Engineer: The target is the mRNA interferase MqsR from Bacteria, and the binder is an antibody Fv. Residues are numbered sequentially along each chain shown.

Target sequence: MEKNKPHCPLQRVKELISEGRFNMTKTATASAAALDFTEEAVMQELLALNRGEFYKSMTTYNNHKVWQDVYRHASAVGMLYVKLTVIEDVLLVSFKELKNDLS

Starting VH and VL: VH: QVQLQESGPGLVKPSQTLSLSCTVSGGSISSSSNAWSWIRQYPGKGLEWIGYIIAGRSTIYNPSLKSRITISQHTSENQFSLKLNSVTVADTAVYYCARVQFTDNLVVIFDIWGQGTMVTVSS VL: QSVLTQPPSASGSPGQSVTISCTGTSSEVSESNLVSWYQHHPGKAPKLIISENSIRSSGVPDRFSGSKSGNTASLTVSGLQAEDEAEYYCSSTIGELRVVFGGGTKLTVL

Computed backbone of the complex, before any changes:
């Protein structure tokens, strides 16, 4: 399922990250490391997200009760695909290079 | 490389609080890529997930046990703990600690487990 | 009542194949849910062998395979060996990342 509005307000996401309430999936951890991001650097990029970078909110095929907010984030290393959900804490699900299929 | 070891009393009286610890070795408990869970196995029955703790503070509990459970992280000792209040004979089980990982499809898996510790609730 | 139903036992002779089923019996588990499998030799730590229906964990032999059709996930053990004698549990993630386990299947190698 998809929608055009953040499931969790970005200000709330940033509040949770600032409180250290942050976790990452296995793939997000590996992808961030491959881009030479430390955990602290990832958190700084999430704190730098802005509302204009929001792309969509979506659920997975296997679970329609958990919404994920997607941002297309401009960073010093290029455009990033950032996908996160909030279940008590922020769980970073994707942190990877944004690929342009039309390029 | 990461290893988990449960510790605590093997015998607890009814109505008391069961307290268990899990020691993490070969890795840091405070990594944001990890969460930590308790699971138990009843005698002659299957596994039951108890709950897990994320980032040392946020917890997700099995709804059937939620009112009696506290899971805590003790970062200085590289440990996390389970407290289960008001135990009865029905809480007799082998208790496991485990490392939680989240997949890209938001599936919870337990990729590393402790050996388990037997807890008997008896007068 | 478990929301994931497994047969309580299964058996096969060395070299044969055995399939263990795991069926969702509740509205909380649908045909789109992903299933994991754990192997447990009593007295030892349980071991994750399959995730997301079919992905083998590192170090798990390819004679272990998983699949899912509709509400039923299947673990197949081919080329049975004596060390495959163990308890096998399926698991699924439901709701806001809660976990359920099947009742377990004791596999006996004859």
């Amino acid at each position: 399922m998809e929608k055009n509005k953040p499931h969790c307000p970005l200000q709330r996401v940033k509040e949770l990250i600032s409180e250290g309430r942050f976790n990452m999936t296995k793939t997000a951890t590996a992808s961030a490391a491959a881009l030479d991001f430390t955990e602290e650097a990832v958190m700084q990029e999430l704190l730098a997200l802005n509302r204009g970078e929001f792309y969509k909110s979506m659920t997975t095929y296997n679970n329609h009760k958990v919404w994920q907010d997607v941002y297309r984030h401009a960073s010093a290393v290029g455009m990033l695909y950032v996908k996160l959900t909030v279940i008590e804490d922020v769980l970073l699900v994707s942190f990877k290079e944004l690929k342009n299929d039309l390029s | 490389q990461v290893q988990l070891q449960e510790s605590g009393p093997g015998l607890v009286k009814p109505s008391q609080t069961l307290s268990l610890s899990c020691t993490v070795s070969g890795g840091s408990i405070s990594s944001s890529s990890n969460a930590w869970s308790w699971i138990r196995q009843y005698p002659g029955k299957g596994l039951e997930w108890i709950g897990y703790i994320i980032a040392g503070r946020s917890t997700i509990y099995n709804p059937s046990l939620k009112s009696r459970i506290t899971i805590s992280q003790h970062t200085s000792e590289n440990q996390f703990s389970l407290k289960l209040n008001s135990v009865t004979v029905a809480d007799t089980a082998v208790y496991y600690c485990a490392r939680v990982q989240f997949t890209d499809n938001l599936v919870v898996i337990f990729d590393i487990w402790g050996q388990g510790t037997m807890v008997t609730v008896s007068s | 009542q478990s929301v994931l139903t497994q047969p309580p036992s299964a058996s096969g002779s060395p070299g044969q194949s055995v399939t263990i089923s795991c069926t969702g019996t509740s509205s909380e588990v649908s045909e789109s849910n992903l299933v994991s499998w754990y192997q447990h030799h009593p007295g030892k730590a349980p071991k994750l062998i399959i995730s997301e229906n079919s992905i083998r964990s590192s170090g798990v032999p390819d004679r272990f395979s998983g699949s899912k059709s509709g509400n039923t996930a299947s673990l197949t053990v081919s080329g049975l060996q004596a060390e495959d004698e163990a308890e096998y549990y399926c698991s699924s993630t439901i709701g806001e990342l809660r976990v359920v386990f099947g009742g377990g299947t004791k596999l006996t190698v004859l």

Structures and outcomes here are all computed by a structural model, not measured, so treat every effect as likely but unverified.

What would you expect if L106Y were applied to VH of the starting design?

Analyst: Expect much weaker binding, by prediction. L106 is in CDR-H3, where the leucine rests against V66, Q68 and V93 of the target. With tyrosine there, the model finds no reliable placement for the antibody, so the new contacts can't be read. Probably the bulkier ring, with its polar hydroxyl, suits this largely greasy patch less well than leucine. The starting design remains the current lead.

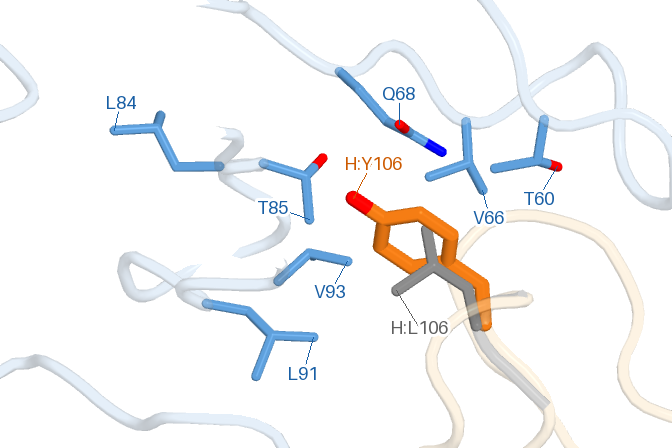
Close-up of VH L106Y, with the old side chain in gray, the new one in orange and target residues including V66, Q68 and V93 in blue. These views use one predicted model apiece and draw its polar contacts as dashes; only those that persist from model to model count as bonds in the text.

Engineer: Assess whether VH S32N + F102E is likely to gain or lose affinity.

Analyst: Likely to lose affinity, according to the predictions. S32, in CDR-H1, bonds to target E39 through its side chain and to N23 and M24 through its backbone. Asparagine keeps the E39 and M24 bonds but not the one to N23. F102, in CDR-H3, lies against target T25 and L91, and glutamate almost entirely gives up that contact. New hydrogen bonds from VH R57 to the backbone of F22, and from VL N33 to the backbone of N62, don't make up the difference. A charged group is probably a poor replacement for an aromatic ring beside L91, though the pair can't be separated here. The current lead is unchanged.

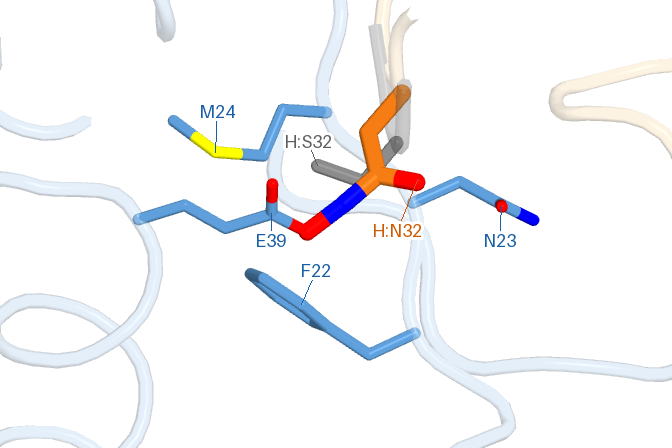
Close-up of VH S32N, showing the old and new side chains with target residues F22, N23, M24 and E39.

Engineer: Briefly: VH S33A + S58H and binding?

Analyst: Impairs it badly, the model predicts. S33, in CDR-H1, touches target T29, while S58, in CDR-H2, hydrogen-bonds to D89. Neither replacement can be followed, because the changed antibody has no dependable modelled position. Histidine is much larger than serine and may crowd the D89 region, but S33A also removes a hydroxyl, and nothing here tells the two effects apart. Neither substitution is carried forward.

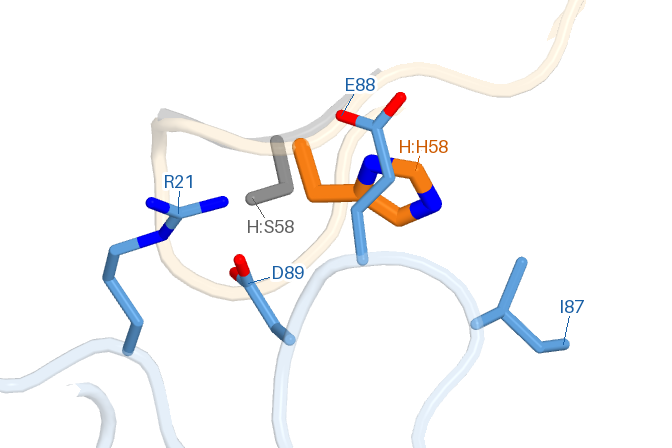
Close-up of VH S58H, showing the old and new side chains with target residues R21, I87, E88 and D89.

Engineer: What would you expect if L97F were applied to VL of the current lead?

Analyst: Expect weaker binding, in the model's estimate. L97 is in CDR-L3, against target V66 and I87, and phenylalanine touches the same two residues. Around it, VH I54 and I60 gain contact with I87, and VH S58 with E88, while VH S33 loses T29 and VH L106 loses V66. The larger ring may disturb its neighbors, but the contacts don't clearly explain the loss. Leucine stays.

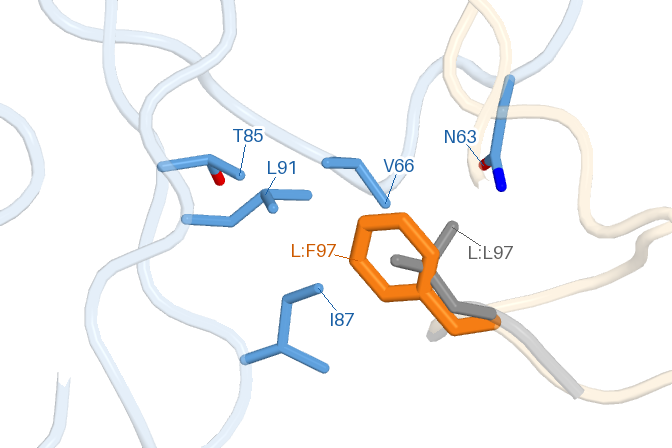
Close-up of VL L97F, showing the old and new side chains with target residues including V66, I87 and L91.

Engineer: Assess whether VH S58G + F102E is likely to gain or lose affinity.

Analyst: Likely to lose a great deal of affinity, by prediction. Glycine removes the side chain through which S58 bonds to target D89, and glutamate replaces the ring that F102 sets against T25 and L91. The model gives no trustworthy placement, so what replaces those contacts is unknown. Glutamate at 102 has now appeared in two losing designs, each time with a partner. Its charge beside L91 is a reasonable suspect, not an isolated cause. The current lead is still the starting design.

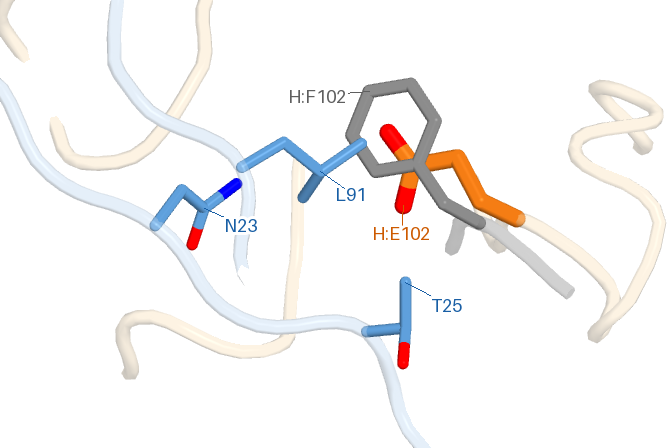
Close-up of VH F102E, showing the old and new side chains with target residues N23, T25 and L91.

Engineer: Briefly: VH D104N + VL L34V and binding?

Analyst: Little or no predicted effect. D104, in CDR-H3, both touches and hydrogen-bonds to target T27; asparagine keeps the touch and loses the bond. L34, in CDR-L1, lies against N62, and the smaller valine reaches both N62 and Y61. Elsewhere, VH N105 gains Y61 and VL E96 gains I87, while VH S33 loses T29, VH L106 loses V66 and VL S32 loses its packing on Y61. These gains and losses may roughly cancel. With no clear advantage, the pair is not adopted.

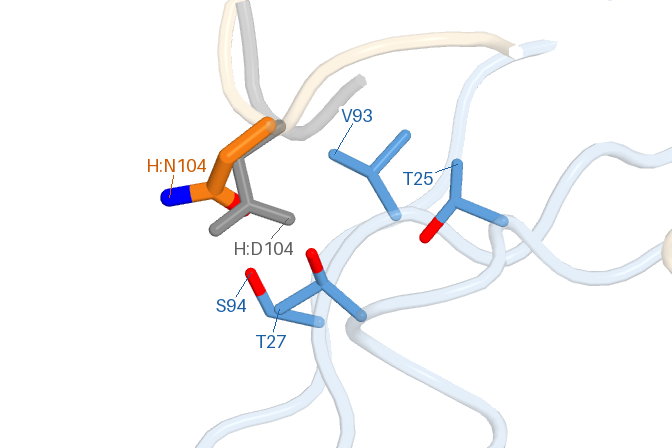
Close-up of VH D104N, showing the old and new side chains with target residues T25, T27, V93 and S94.

Engineer: What would you expect if S33L + L106R were applied to VH?

Analyst: Expect much weaker binding, as modelled. S33 is the small CDR-H1 residue near target T29, and L106 is the CDR-H3 leucine against V66, Q68 and V93. The model can't place this version reliably, so there are no new contacts to compare. Arginine would bring a positive charge to a patch that includes two valines, a likely handicap, though the bulkier leucine at 33 may contribute. The current lead keeps both original residues.

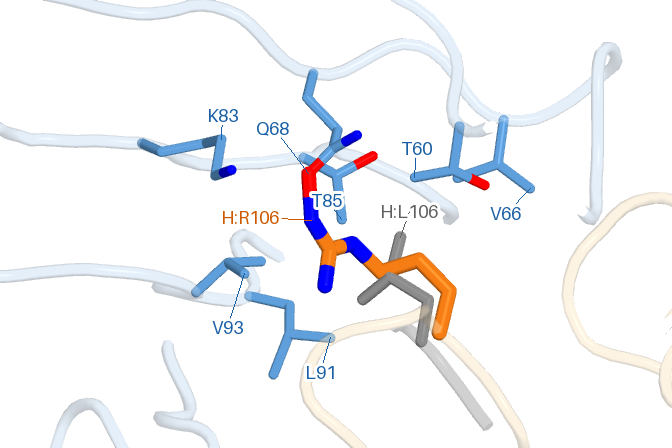
Close-up of VH L106R, showing the old and new side chains with target residues including V66, Q68 and V93.

Engineer: Assess whether VH S33T + N105R is likely to gain or lose affinity.

Analyst: Likely neither; predicted affinity about holds. Threonine is only slightly larger than serine and still touches target T29. N105, in CDR-H3, uses its backbone to bond to N62, and arginine preserves that bond, which plausibly explains why the change is tolerated. VH S58 gains a hydrogen bond to R21 and contact with E88, and VL E96 gains I87, but VH D104 loses its bond to T27. The current lead stands without these substitutions.

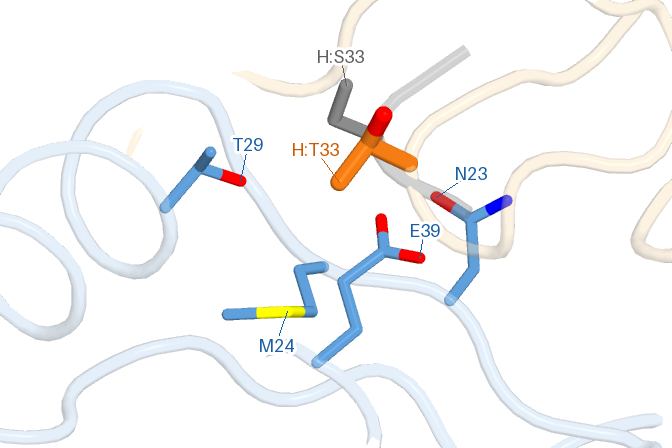
Close-up of VH S33T, showing the old and new side chains with target residues N23, M24, T29 and E39.

Engineer: Briefly: VH S58G + VL S32N and binding?

Analyst: Improves it, by prediction. At VH 58, the serine side chain's bond to target D89 is replaced by one from glycine's backbone. In CDR-L1, VL S32 bonds to the backbone of Y61; asparagine bonds to Y61 and still packs against it. VL E96 also gains contact with I87. Asparagine's longer polar side chain may suit Y61, but the gain belongs to the pair, not to either change alone. Both are carried forward in the new current lead.

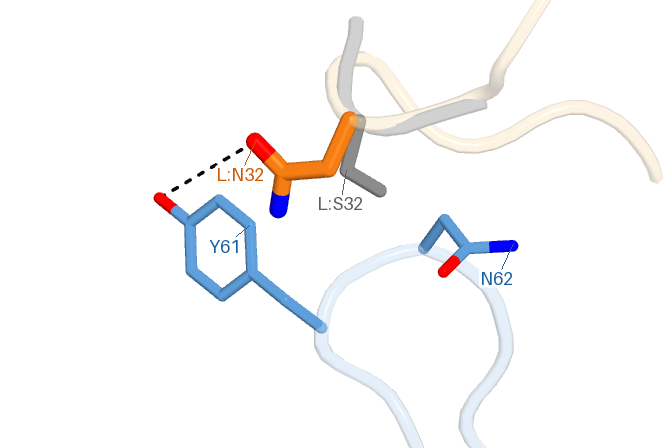
Close-up of VL S32N, showing the old and new side chains with target residues Y61 and N62.

Engineer: What would you expect if VH S32G + VL N32L were applied to that lead?

Analyst: Expect much weaker binding, the predictions suggest. In the lead, VH S32 packs against target F22 and E39, bonds to E39, and bonds to M24 through its backbone. Glycine has no side chain to do that work and leaves only marginal contact. VL N32 loses its polar partner Y61 when it becomes leucine, which touches N62 instead. VH S33 gains a backbone bond to N23, but VH F102 loses its backbone bond to K26, VH L106 loses V66 and VL E96 loses I87. Both changes remove polar contacts, so the blame can't be divided. The lead is unchanged.

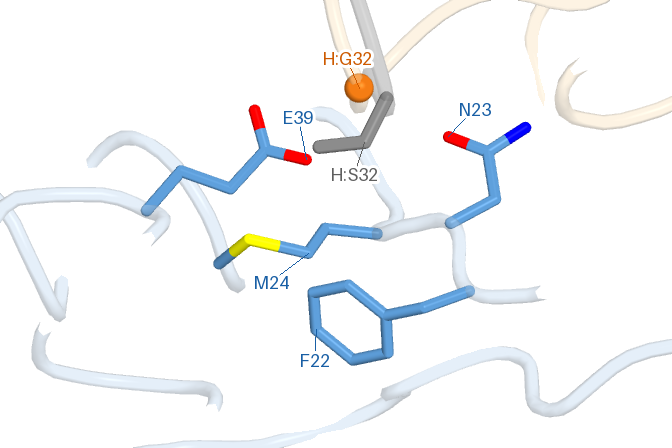
Close-up of VH S32G, showing the old and new residues with target residues F22, N23, M24 and E39.

Engineer: Assess whether VH N34H + VL N32S is likely to gain or lose affinity.

Analyst: Likely neither; binding is predicted to stay about the same. N34, in CDR-H1, has only slight contact with target N23 in the lead, and histidine makes a backbone bond to it. On VL, going back to serine at 32 gives up the bond and packing to Y61, leaving only faint contact with Y61 and N62. One change may offset the other, so the value of VL N32 remains uncertain. The lead keeps N34 and N32.

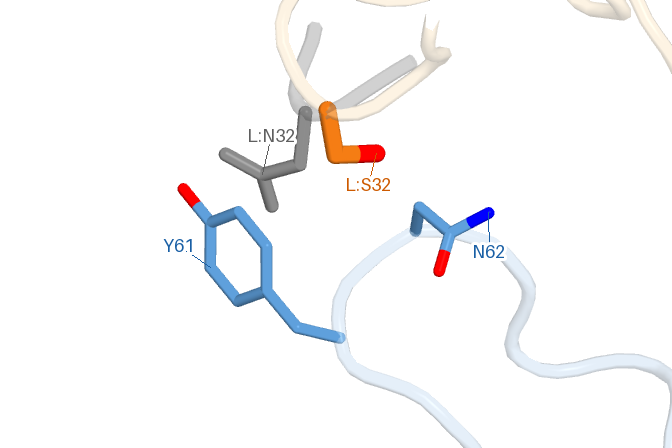
Close-up of VL N32S, showing the old and new side chains with target residues Y61 and N62.

Engineer: Briefly: VH S31I + VL G95A and binding?

Analyst: Impairs it severely, in the model. VH S31, in CDR-H1, has no lasting target contact. VL G95, in CDR-L3, makes a backbone bond to target N63. No reliable placement emerges for the altered antibody. Even alanine's small side chain may be unwelcome where glycine has none, but S31I changes at the same time and could share the blame. Both are left out of the lead.

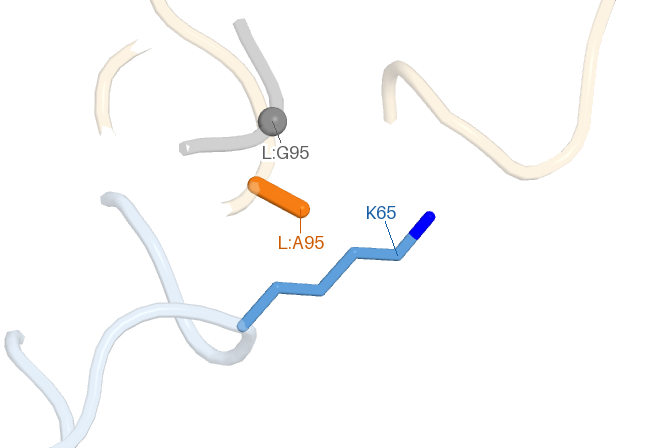
Close-up of VL G95A, showing the old and new residues with target residue K65.

Engineer: What would you expect if S32R were applied to VH of the current lead?

Analyst: Expect stronger binding, by prediction. Arginine's side chain reaches the backbone of target G20 and F22 with new hydrogen bonds. It still packs on F22 and E39 and keeps the backbone bond to M24, though serine's bond to E39 is gone. A long, positively charged side chain plausibly suits a site with exposed backbone and an acidic residue. This substitution was made alone, so the gain is its own. S32R joins VH S58G and VL S32N in the current lead.

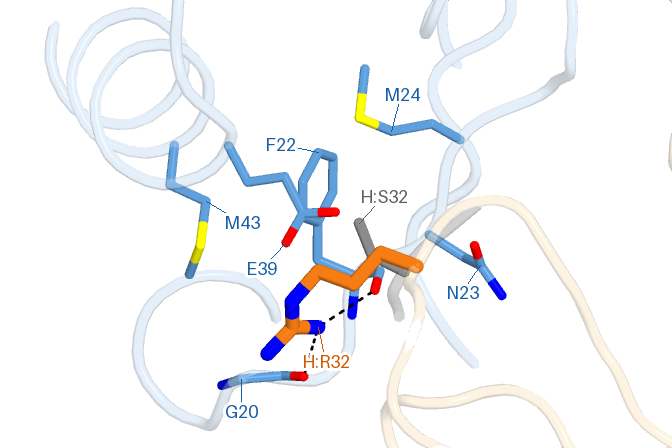
Close-up of VH S32R, showing the old and new side chains with target residues including G20, F22, M24 and E39.

Engineer: Assess whether VH S31V + F102Y is likely to gain or lose affinity.

Analyst: Likely to gain affinity, as computed. Valine at 31, like serine, has no steady target contact. Tyrosine at 102 still packs on L91 but loses T25 and the backbone bond to K26. Nearby, R32 gains a backbone bond to N23 and D104 a hydrogen bond to T27, while S33 loses T29, N34 loses its N23 bond and L106 loses V66. Tyrosine does keep an aromatic ring beside L91, but the contacts don't settle why the pair does better. Both changes enter the new current lead.

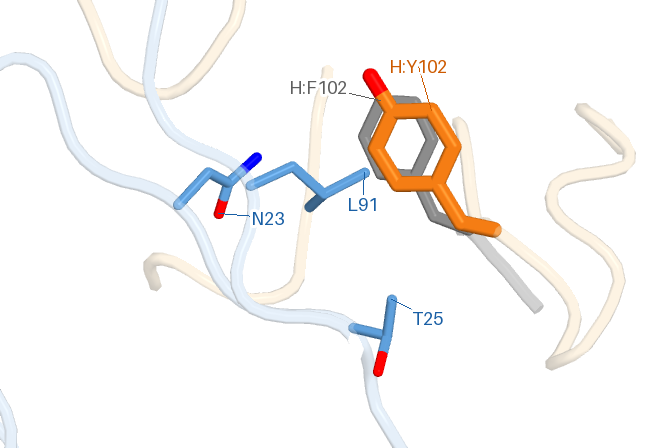
Close-up of VH F102Y, showing the old and new side chains with target residues N23, T25 and L91.

Engineer: Briefly: VL G95R and binding?

Analyst: Impairs it sharply, by prediction. Arginine loses the backbone bond that G95 makes to target N63 and finds no steady contact of its own. Nearby, VL N32 loses Y61 and E96 loses I87; VH L106 regaining V66 is small compensation. The large, charged side chain probably doesn't fit where glycine sits. This is a lone substitution, so the loss is its own. The lead keeps G95.

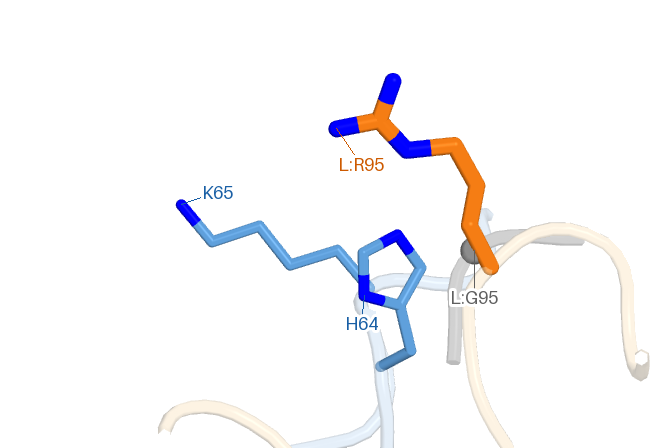
Close-up of VL G95R, showing the old and new residues with target residues H64 and K65.

Engineer: Which design finishes best, and how does it compare with the start?

Analyst: The best is the lead carrying VH S31V + S32R + S58G + F102Y and VL S32N. It is predicted to bind far better than the starting design. In its modelled interface, R32 also forms a salt bridge with target E39.

Final VH and VL: VH: QVQLQESGPGLVKPSQTLSLSCTVSGGSISVRSNAWSWIRQYPGKGLEWIGYIIAGRGTIYNPSLKSRITISQHTSENQFSLKLNSVTVADTAVYYCARVQYTDNLVVIFDIWGQGTMVTVSS VL: QSVLTQPPSASGSPGQSVTISCTGTSSEVSENNLVSWYQHHPGKAPKLIISENSIRSSGVPDRFSGSKSGNTASLTVSGLQAEDEAEYYCSSTIGELRVVFGGGTKLTVL

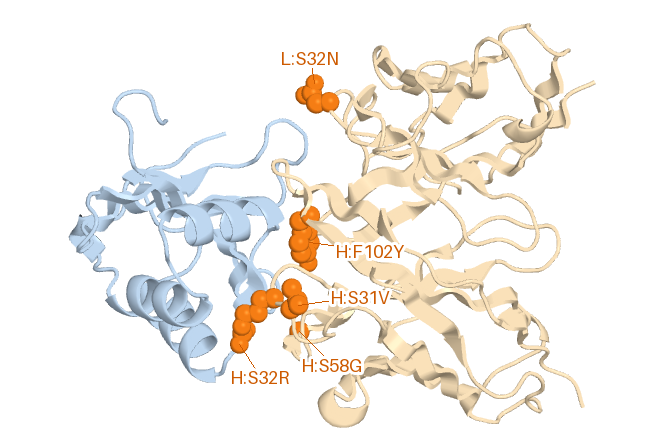
The whole final complex, with the target in pale blue, the binder in pale orange and the side chains that differ from the start as orange spheres.

Engineer: What does this target want from a binder?

Analyst: The predictions favor a long, positively charged side chain at VH 32, able to reach the backbone of G20 and F22 and pair with E39. At VH 102 they favor an aromatic ring beside L91; glutamate appears only in losing pairs. VH 106 should stay leucine, since tyrosine alone is costly and arginine fails in a pair. VL 97 also favors leucine over phenylalanine.

VL 95 should remain glycine, with its backbone facing N63: arginine alone is very damaging, and alanine fares badly alongside another change. Glycine at VH 58 can bond to D89 through its backbone, but its benefit is unproven on its own, and histidine there sits in a failed pair. VH 33 seems to prefer a small polar residue, with threonine tolerated.

At VL 32, a polar side chain near Y61 looks sensible. Asparagine is in the best design, serine may do nearly as well, and leucine appears in a poor pair. VH 104 and 105 look more forgiving. Above all, avoid bulk at VL 95 and charge or extra bulk at VH 106.